User: The target is an alpha-amylase/branching enzyme C-terminal all beta domain-containing protein from Bacteroidota.

Target sequence: MDEANKTIAFERNHLIFVFNFHPSNSIPGYKFPVPRSGAYRLILNSDDLAFGGHGRIDPNTTYISKNDGSGNKLSIYNTNRTAQVFERMV

Starting antibody Fv: VH: QVQLVQSGSEVKKPGASVKVSCKASGYRFSIHTISWVRQAPGQGLEWMGWILAVFGMKKYGNNLQGRVTVTTDTSTATAYMEVRSLTSDDTAVYYCARSSPYDGPLSFDVWGQGTLVTVSS VL: DVVMTQSPLSLPVTLGQPASISCRSSQSLVYFDGNNLLNWFQQRPGQSPRRLIYKASNRASGVPDRFSGSGSGTTFTLKISRVEAEDVGIYYCMQNLQTPLTFGQGTKVEIK

Predicted structure:
Amino acid sequence: MDEANKTIAFERNHLIFVFNFHPSNSIPGYKFPVPRSGAYRLILNSDDLAFGGHGRIDPNTTYISKNDGSGNKLSIYNTNRTAQVFERMV
Amino acid sequence: QVQLVQSGSEVKKPGASVKVSCKASGYRFSIHTISWVRQAPGQGLEWMGWILAVFGMKKYGNNLQGRVTVTTDTSTATAYMEVRSLTSDDTAVYYCARSSPYDGPLSFDVWGQGTLVTVSS
Amino acid sequence: DVVMTQSPLSLPVTLGQPASISCRSSQSLVYFDGNNLLNWFQQRPGQSPRRLIYKASNRASGVPDRFSGSGSGTTFTLKISRVEAEDVGIYYCMQNLQTPLTFGQGTKVEIK
């Protein structure tokens, strides 16, 4: 958990959960570790207009993990006051 | 089998509160959203809000903000909706409905059986 | 708010004949992925709603193939190719593009 930015990222049951609880700070290019390399898709996004968000994230984006020498990472736009859930494709 | 089973009907006086439960089974409660939808007698459907069980993120419908509270208990896979300061206009059947993350946002793929709340003096 | 307008509000039908229900939205329901975020629900007398169609044209699991959805943008149609007695009830369209989620007024289908 990043306490200053009020963010948490974790894996449960093969899904990746990313939360930003900060009232105002969104983090472009937010990097976090994932357990397996590959492509990931966004399956739930509370920033979607249907959930009352601001629609800041393209739901068609495919997220490809990159190994930065310390493990596989994803990079996302971690919007404020939202939940995002990712699923590995394949 | 996916099921949403709601608590039984209630009769309330104006000014009281009601809390309706919605017990989920047969799926992973934490990644599906639960919405609440109400239907006054002889009337259409009105969306009241959604909740995501993980960390309790939620939003309410615009005209119900302030009187409605939605919550979840992940240990029992149960969603709750409370309506405070009831008036006769709140007499309705209250439904819970879940939404699969794979069918687009908030598409209400499974519905509870409904809970009739009657508000009379 | 996105206003959803259904027509007709009452639809008497003959068993075995086709039926068609229209739904119009006050703004486009096209999502970023090109899908139209429009759903159809059936509510039989005394029952909870049941999802028939999601994303304008996708039939939900267990829904008979006599039900089909079509349309895009602001105009959508639910068709029943051959009405059966069990199809009596009220049909609602709903948009799930943005909050607040909104339903049409309903179309009551009944046998002549």

Reply: None of these binders has been made or tested, so every structure and binding effect is a prediction.

User: Numbering each chain sequentially, heavy-chain P101 in CDR-H3 rests against target I43. Would the P101E variant bind better or worse than the starting design, our reference?

Reply: Far worse, by prediction. The variant has no reliable pose, so its contacts are unknown. Glutamate probably puts a charge beside a hydrophobic surface while removing proline's restraint on the loop.

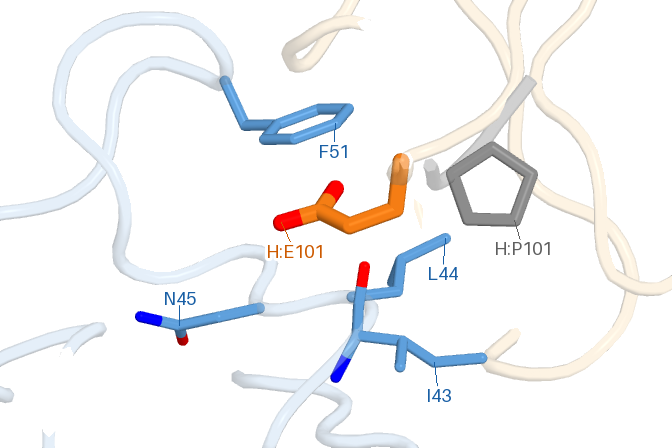
Heavy-chain P101E laid onto the earlier pose near target I43, L44 and F51, with the old side chain gray, the new one orange and target residues blue. Each close-up shows one of several predicted models, with close polar atoms joined by dashes; the text counts only contacts that most of the models share.

User: Light-chain T99 in CDR-L3 makes a backbone-to-backbone hydrogen bond with target L49, bonds to the A50 and G52 backbones, and touches G52. What happens to binding with T99A?

Reply: It likely goes up, and this variant becomes the reference. Alanine keeps only the L49 bond, so the contacts don't explain the gain. Threonine's branching next to the backbone may fit awkwardly here.

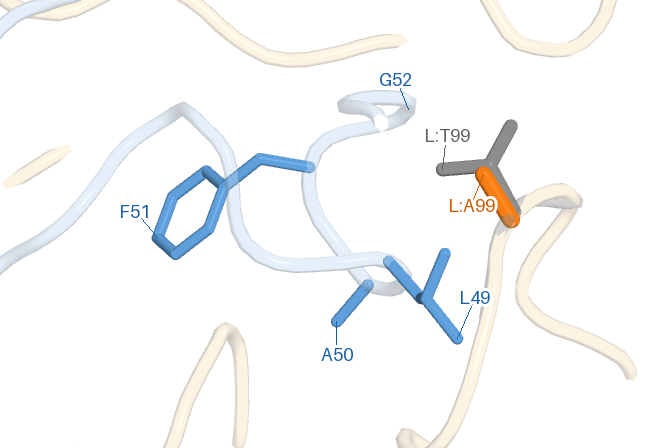
Light-chain T99A beside target L49, A50, F51 and G52.

User: Light-chain A99 now has just that L49 bond. Does A99S improve binding?

Reply: No, it's predicted to be roughly neutral, and alanine stays. Serine keeps the same bond, and its hydroxyl finds no steady partner on the target.

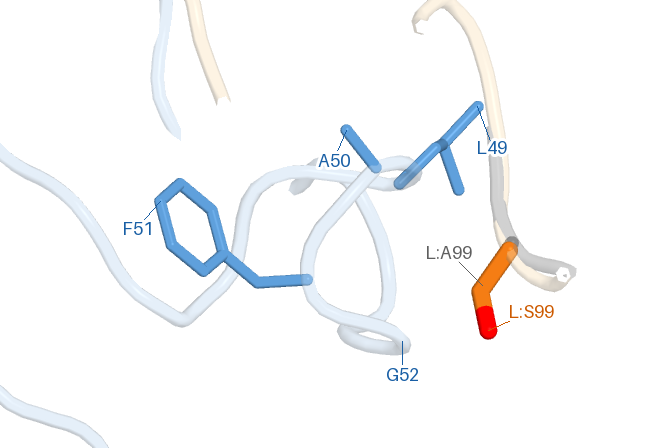
Light-chain A99S beside target L49 through G52.

User: Up, down or flat: how does light-chain A99Y, at that same L49-bonded position, affect binding?

Reply: Sharply down, in the prediction. Tyrosine bonds to the target's A50 backbone in place of L49, and the pose shifts. Heavy-chain W50 loses its hydrogen bond to the target's F51 backbone, and other heavy-chain contacts rearrange. The rigid ring probably cannot fit without displacing the antibody.

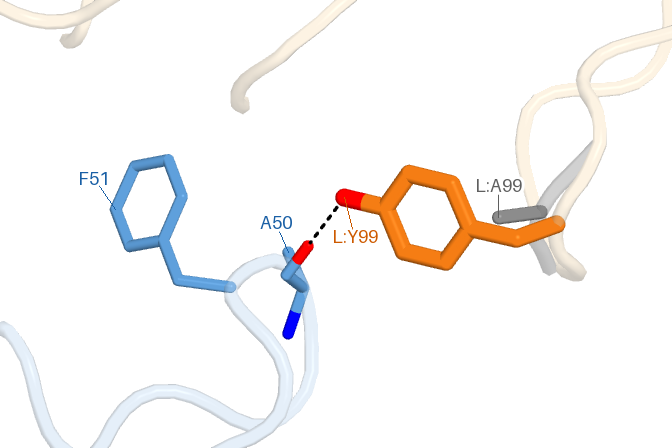
Light-chain A99Y near target A50 and F51, with the old binder laid onto the new pose.

User: Heavy-chain R28 in CDR-H1 grazes target N13 and L15, while light-chain P100 in CDR-L3 has no lasting target contact. Would R28T/P100Q bind better or worse?

Reply: Worse than the reference, as modelled. Neither new residue holds a contact, and heavy-chain W50 again loses its bond to target F51. Removing the proline may loosen CDR-L3, or arginine's reach may matter, but the two effects cannot be separated.

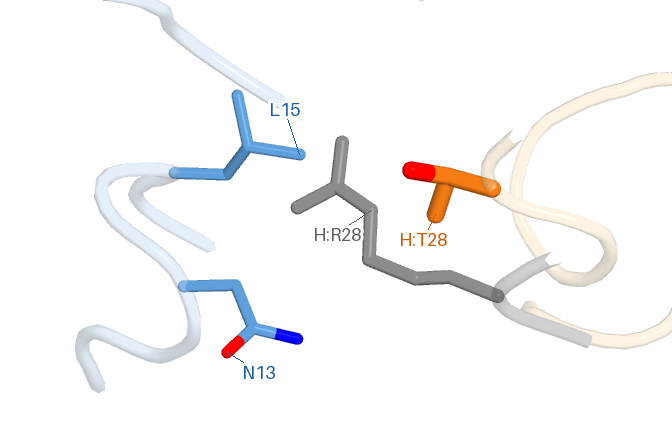
Heavy-chain R28T near target N13 and L15.

User: In CDR-H2, heavy-chain V54 touches target F17 and F19, and F55 lies against I8, F10, F19 and F21. What happens with V54L/F55W?

Reply: Binding likely goes down. Leucine adds a contact with target F10, and tryptophan keeps phenylalanine's partners. The contacts show no clear cause, though two larger side chains may crowd this aromatic patch.

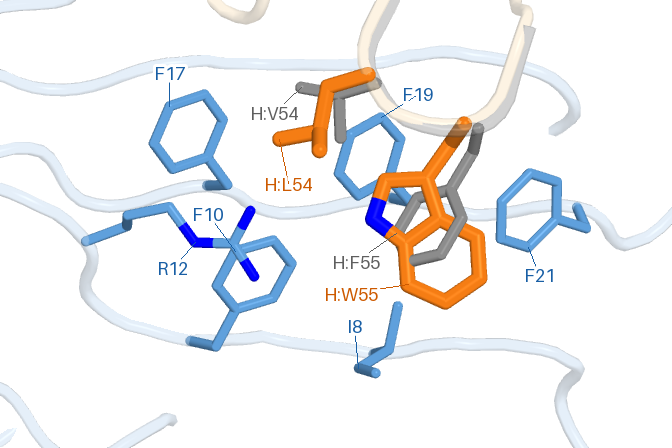
Heavy-chain V54L/F55W beside target I8, F10, F17, F19 and F21.

User: Heavy-chain L106 in CDR-H3 sits against target F51. Light-chain Y31 in CDR-L1 hydrogen-bonds to target D48 and leans on D48 and P59. Does L106T/Y31T improve binding?

Reply: No, predicted binding becomes much worse. Heavy-chain T106 only brushes target A50, light-chain T31 has no stable contact, and the pose shifts. Both threonines seem too short to cover the original surfaces, though either could account for most of the loss.

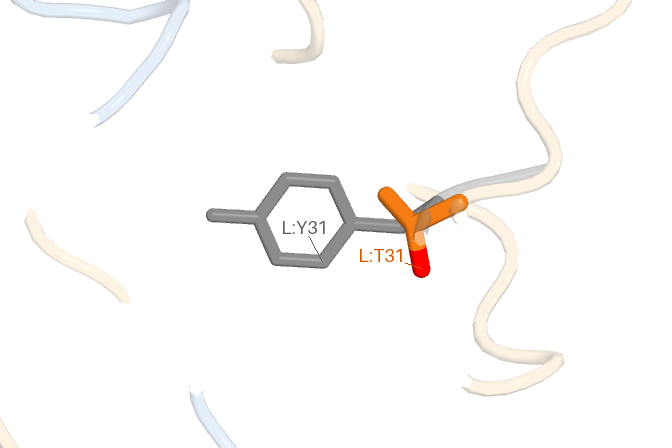
Light-chain Y31T, with the old binder laid onto the new pose and no target residue near enough to draw.

User: Heavy-chain F55 contacts target I8, F10, F19 and F21, while heavy-chain G104 in CDR-H3 makes no steady contact. Is F55L/G104R up, down or flat?

Reply: Up, by prediction, and both substitutions enter the reference. L55 settles against F17, F19, A83 and V85 on the target's strands, and R104 forms a salt bridge with target D48. Heavy-chain R28 gains a bond to the target's N13 backbone, while heavy-chain I31 leaves L15 and F17. The charge pair and the repacking could each help, but neither is isolated.

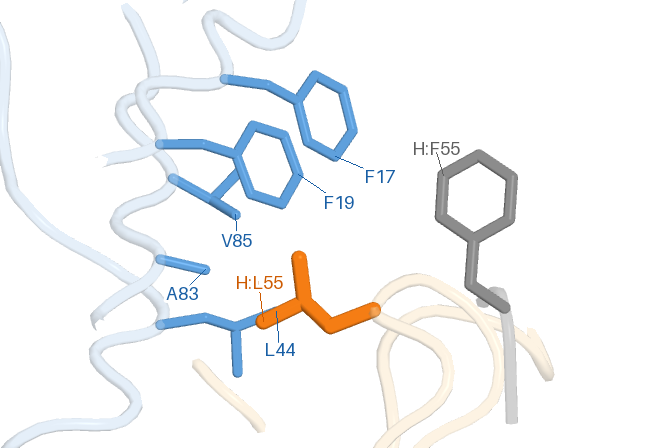
Heavy-chain F55L beside target F17, F19, A83 and V85, with the old binder laid onto the new pose.

User: Heavy-chain P105 in CDR-H3 rests on target F51. Would P105Y bind better or worse?

Reply: It's expected to bind far worse than the reference. Tyrosine leaves F51 and only skims target P59, and a few new contacts elsewhere don't compensate. Proline probably supplies both a compact fit against the ring and a helpful loop shape.

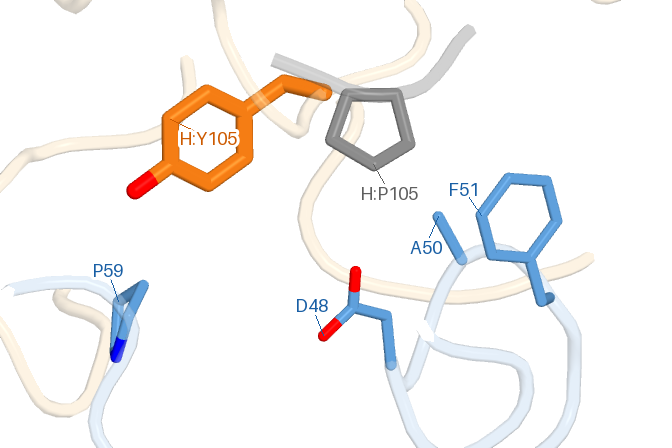
Heavy-chain P105Y near target D48, A50, F51 and P59.

User: Light-chain L97 in CDR-L3 shares a backbone hydrogen bond with target A50. What happens with L97E?

Reply: Binding likely stays put, so leucine remains. Glutamate makes only glancing contact with target L49 and A50, while light-chain Y31 picks up L49. Apparently the backbone bond is dispensable, or the new packing offsets its loss.

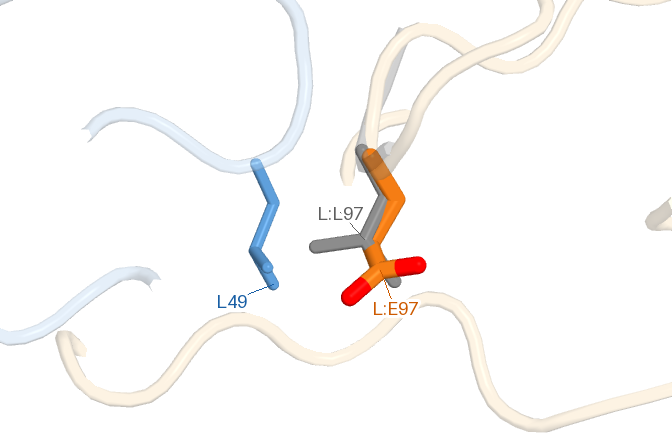
Light-chain L97E near target L49.

User: Heavy-chain L52 in CDR-H2 lies against target L44. Does L52K improve binding?

Reply: No, it makes modelled binding far worse. Lysine still touches L44 and bonds to the target's I43 backbone, but heavy-chain L55 loses target A83 and V85. Heavy-chain R28 trades its N13 bond for a salt bridge with target E87. Burying a charge in this hydrophobic area probably costs more than the new polar contacts return.

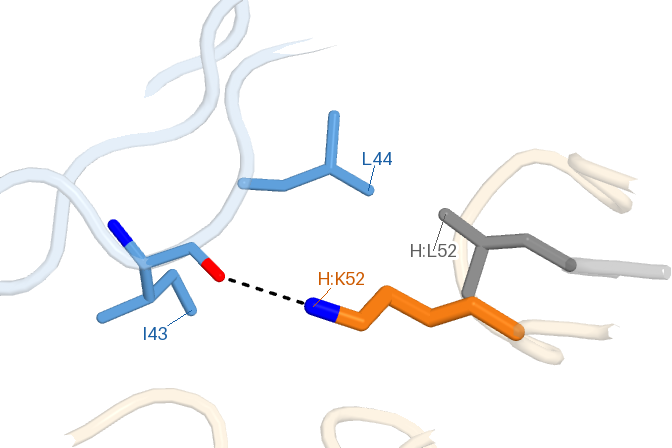
Heavy-chain L52K beside target I43 and L44.

User: Light-chain D33 in CDR-L1 hydrogen-bonds to target N60. Is D33K up, down or flat?

Reply: Up, as computed, making it the new reference. Lysine forms a salt bridge with target D58 and rests against N60. Light-chain Y31 loses its D48 hydrogen bond, but it and light-chain L97 gain contact with target L49. The charge reversal plausibly turns repulsion from D58 into attraction.

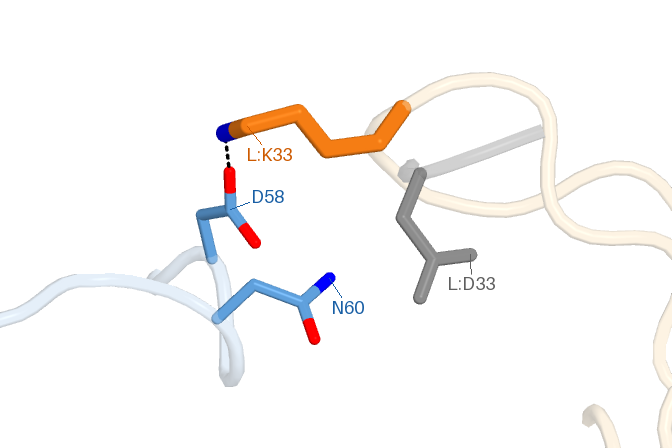
Light-chain D33K beside target D58 and N60.

User: Light-chain Q98 in CDR-L3 touches target L49. Would Q98M bind better or worse?

Reply: Neither; it's predicted to be about the same, so glutamine stays. Methionine touches L49 too, suggesting that a similar length serves with or without the amide.

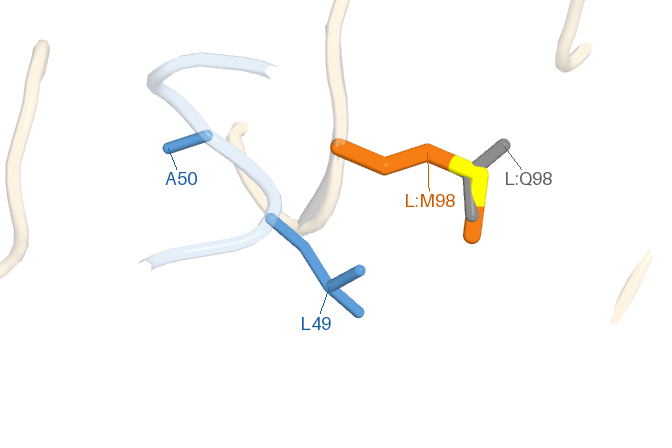
Light-chain Q98M near target L49 and A50.

User: Light-chain A99 still has its backbone bond to target L49. What happens with A99L?

Reply: Binding likely holds steady, and alanine is kept. Leucine gives up that bond but lies against target A50, F51 and G52, and light-chain Y31 regains its D48 hydrogen bond. The gains and the loss may cancel.

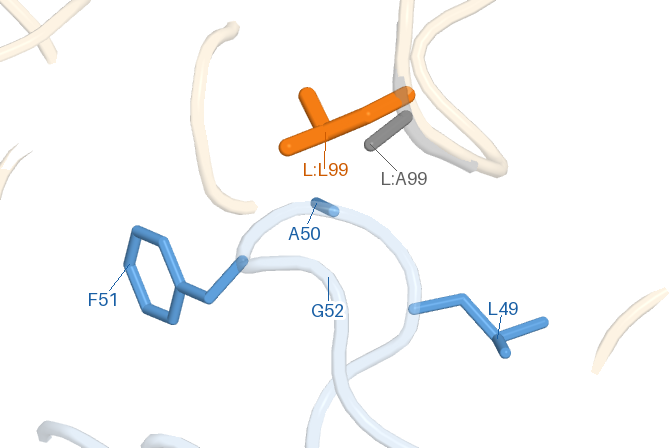
Light-chain A99L beside target L49 through G52.

User: Does light-chain A99R, replacing the same L49-bonded alanine, improve binding?

Reply: No, the prediction is roughly neutral, and the reference stands. Arginine keeps the L49 bond and touches target G52. Size alone therefore seems not to govern this position: flexible side chains may find room where tyrosine's ring cannot.

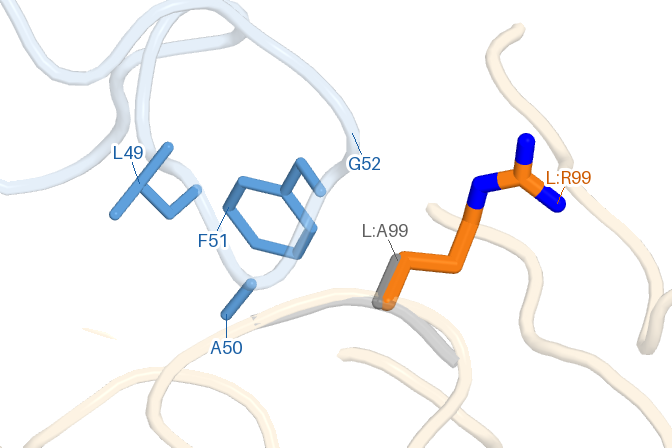
Light-chain A99R beside target L49 through G52.

User: Which design is best overall?

Reply: The one carrying heavy-chain F55L/G104R and light-chain D33K/T99A. It is predicted to bind far better than the start, with a confidently modelled interface.

Its sequence: VH: QVQLVQSGSEVKKPGASVKVSCKASGYRFSIHTISWVRQAPGQGLEWMGWILAVLGMKKYGNNLQGRVTVTTDTSTATAYMEVRSLTSDDTAVYYCARSSPYDRPLSFDVWGQGTLVTVSS VL: DVVMTQSPLSLPVTLGQPASISCRSSQSLVYFKGNNLLNWFQQRPGQSPRRLIYKASNRASGVPDRFSGSGSGTTFTLKISRVEAEDVGIYYCMQNLQAPLTFGQGTKVEIK

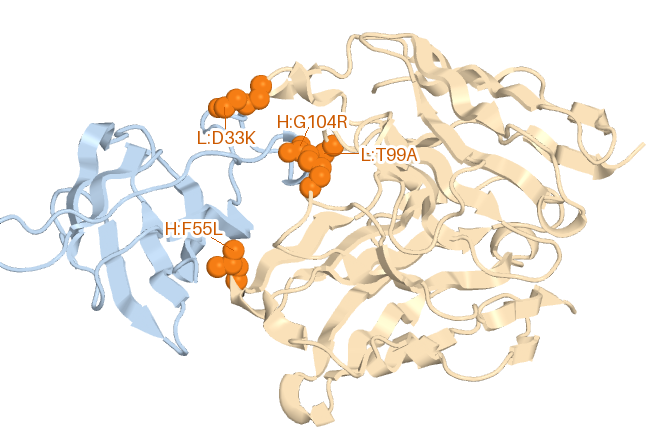
The final complex, with the target pale blue, the binder pale orange and side chains that differ from the start as orange spheres.

User: What does this target want from a binder?

Reply: The predictions favor close hydrophobic packing in two areas. On the target's strands, heavy-chain L52 meets L44, P101 meets I43 and L44, V54 meets F17, and L55 covers F17, F19, A83 and V85. On the short helix, heavy-chain W50, P105 and L106 gather around target F51, while light-chain Y31, L97 and Q98 contact L49.

They also favor positive charges facing the target's acidic residues. Light-chain K33 pairs with D58, and heavy-chain R104 with D48, though R104's benefit is seen only together with L55. Heavy-chain R28 and Y102 both engage target E87.

CDR-L3 bonds to the target's L49 and A50 backbones and tolerates more variety. Light-chain 97 accepts glutamate and 98 methionine, while at 99 serine, leucine and arginine each roughly match alanine.

The predictions argue against threonine or tyrosine at light-chain 99, lysine at heavy-chain 52, glutamate at heavy-chain 101 and tyrosine at heavy-chain 105. They also disfavor enlarging heavy-chain 54 and 55 together, shortening heavy-chain 106 and light-chain 31 together, and combining heavy-chain R28T with light-chain P100Q.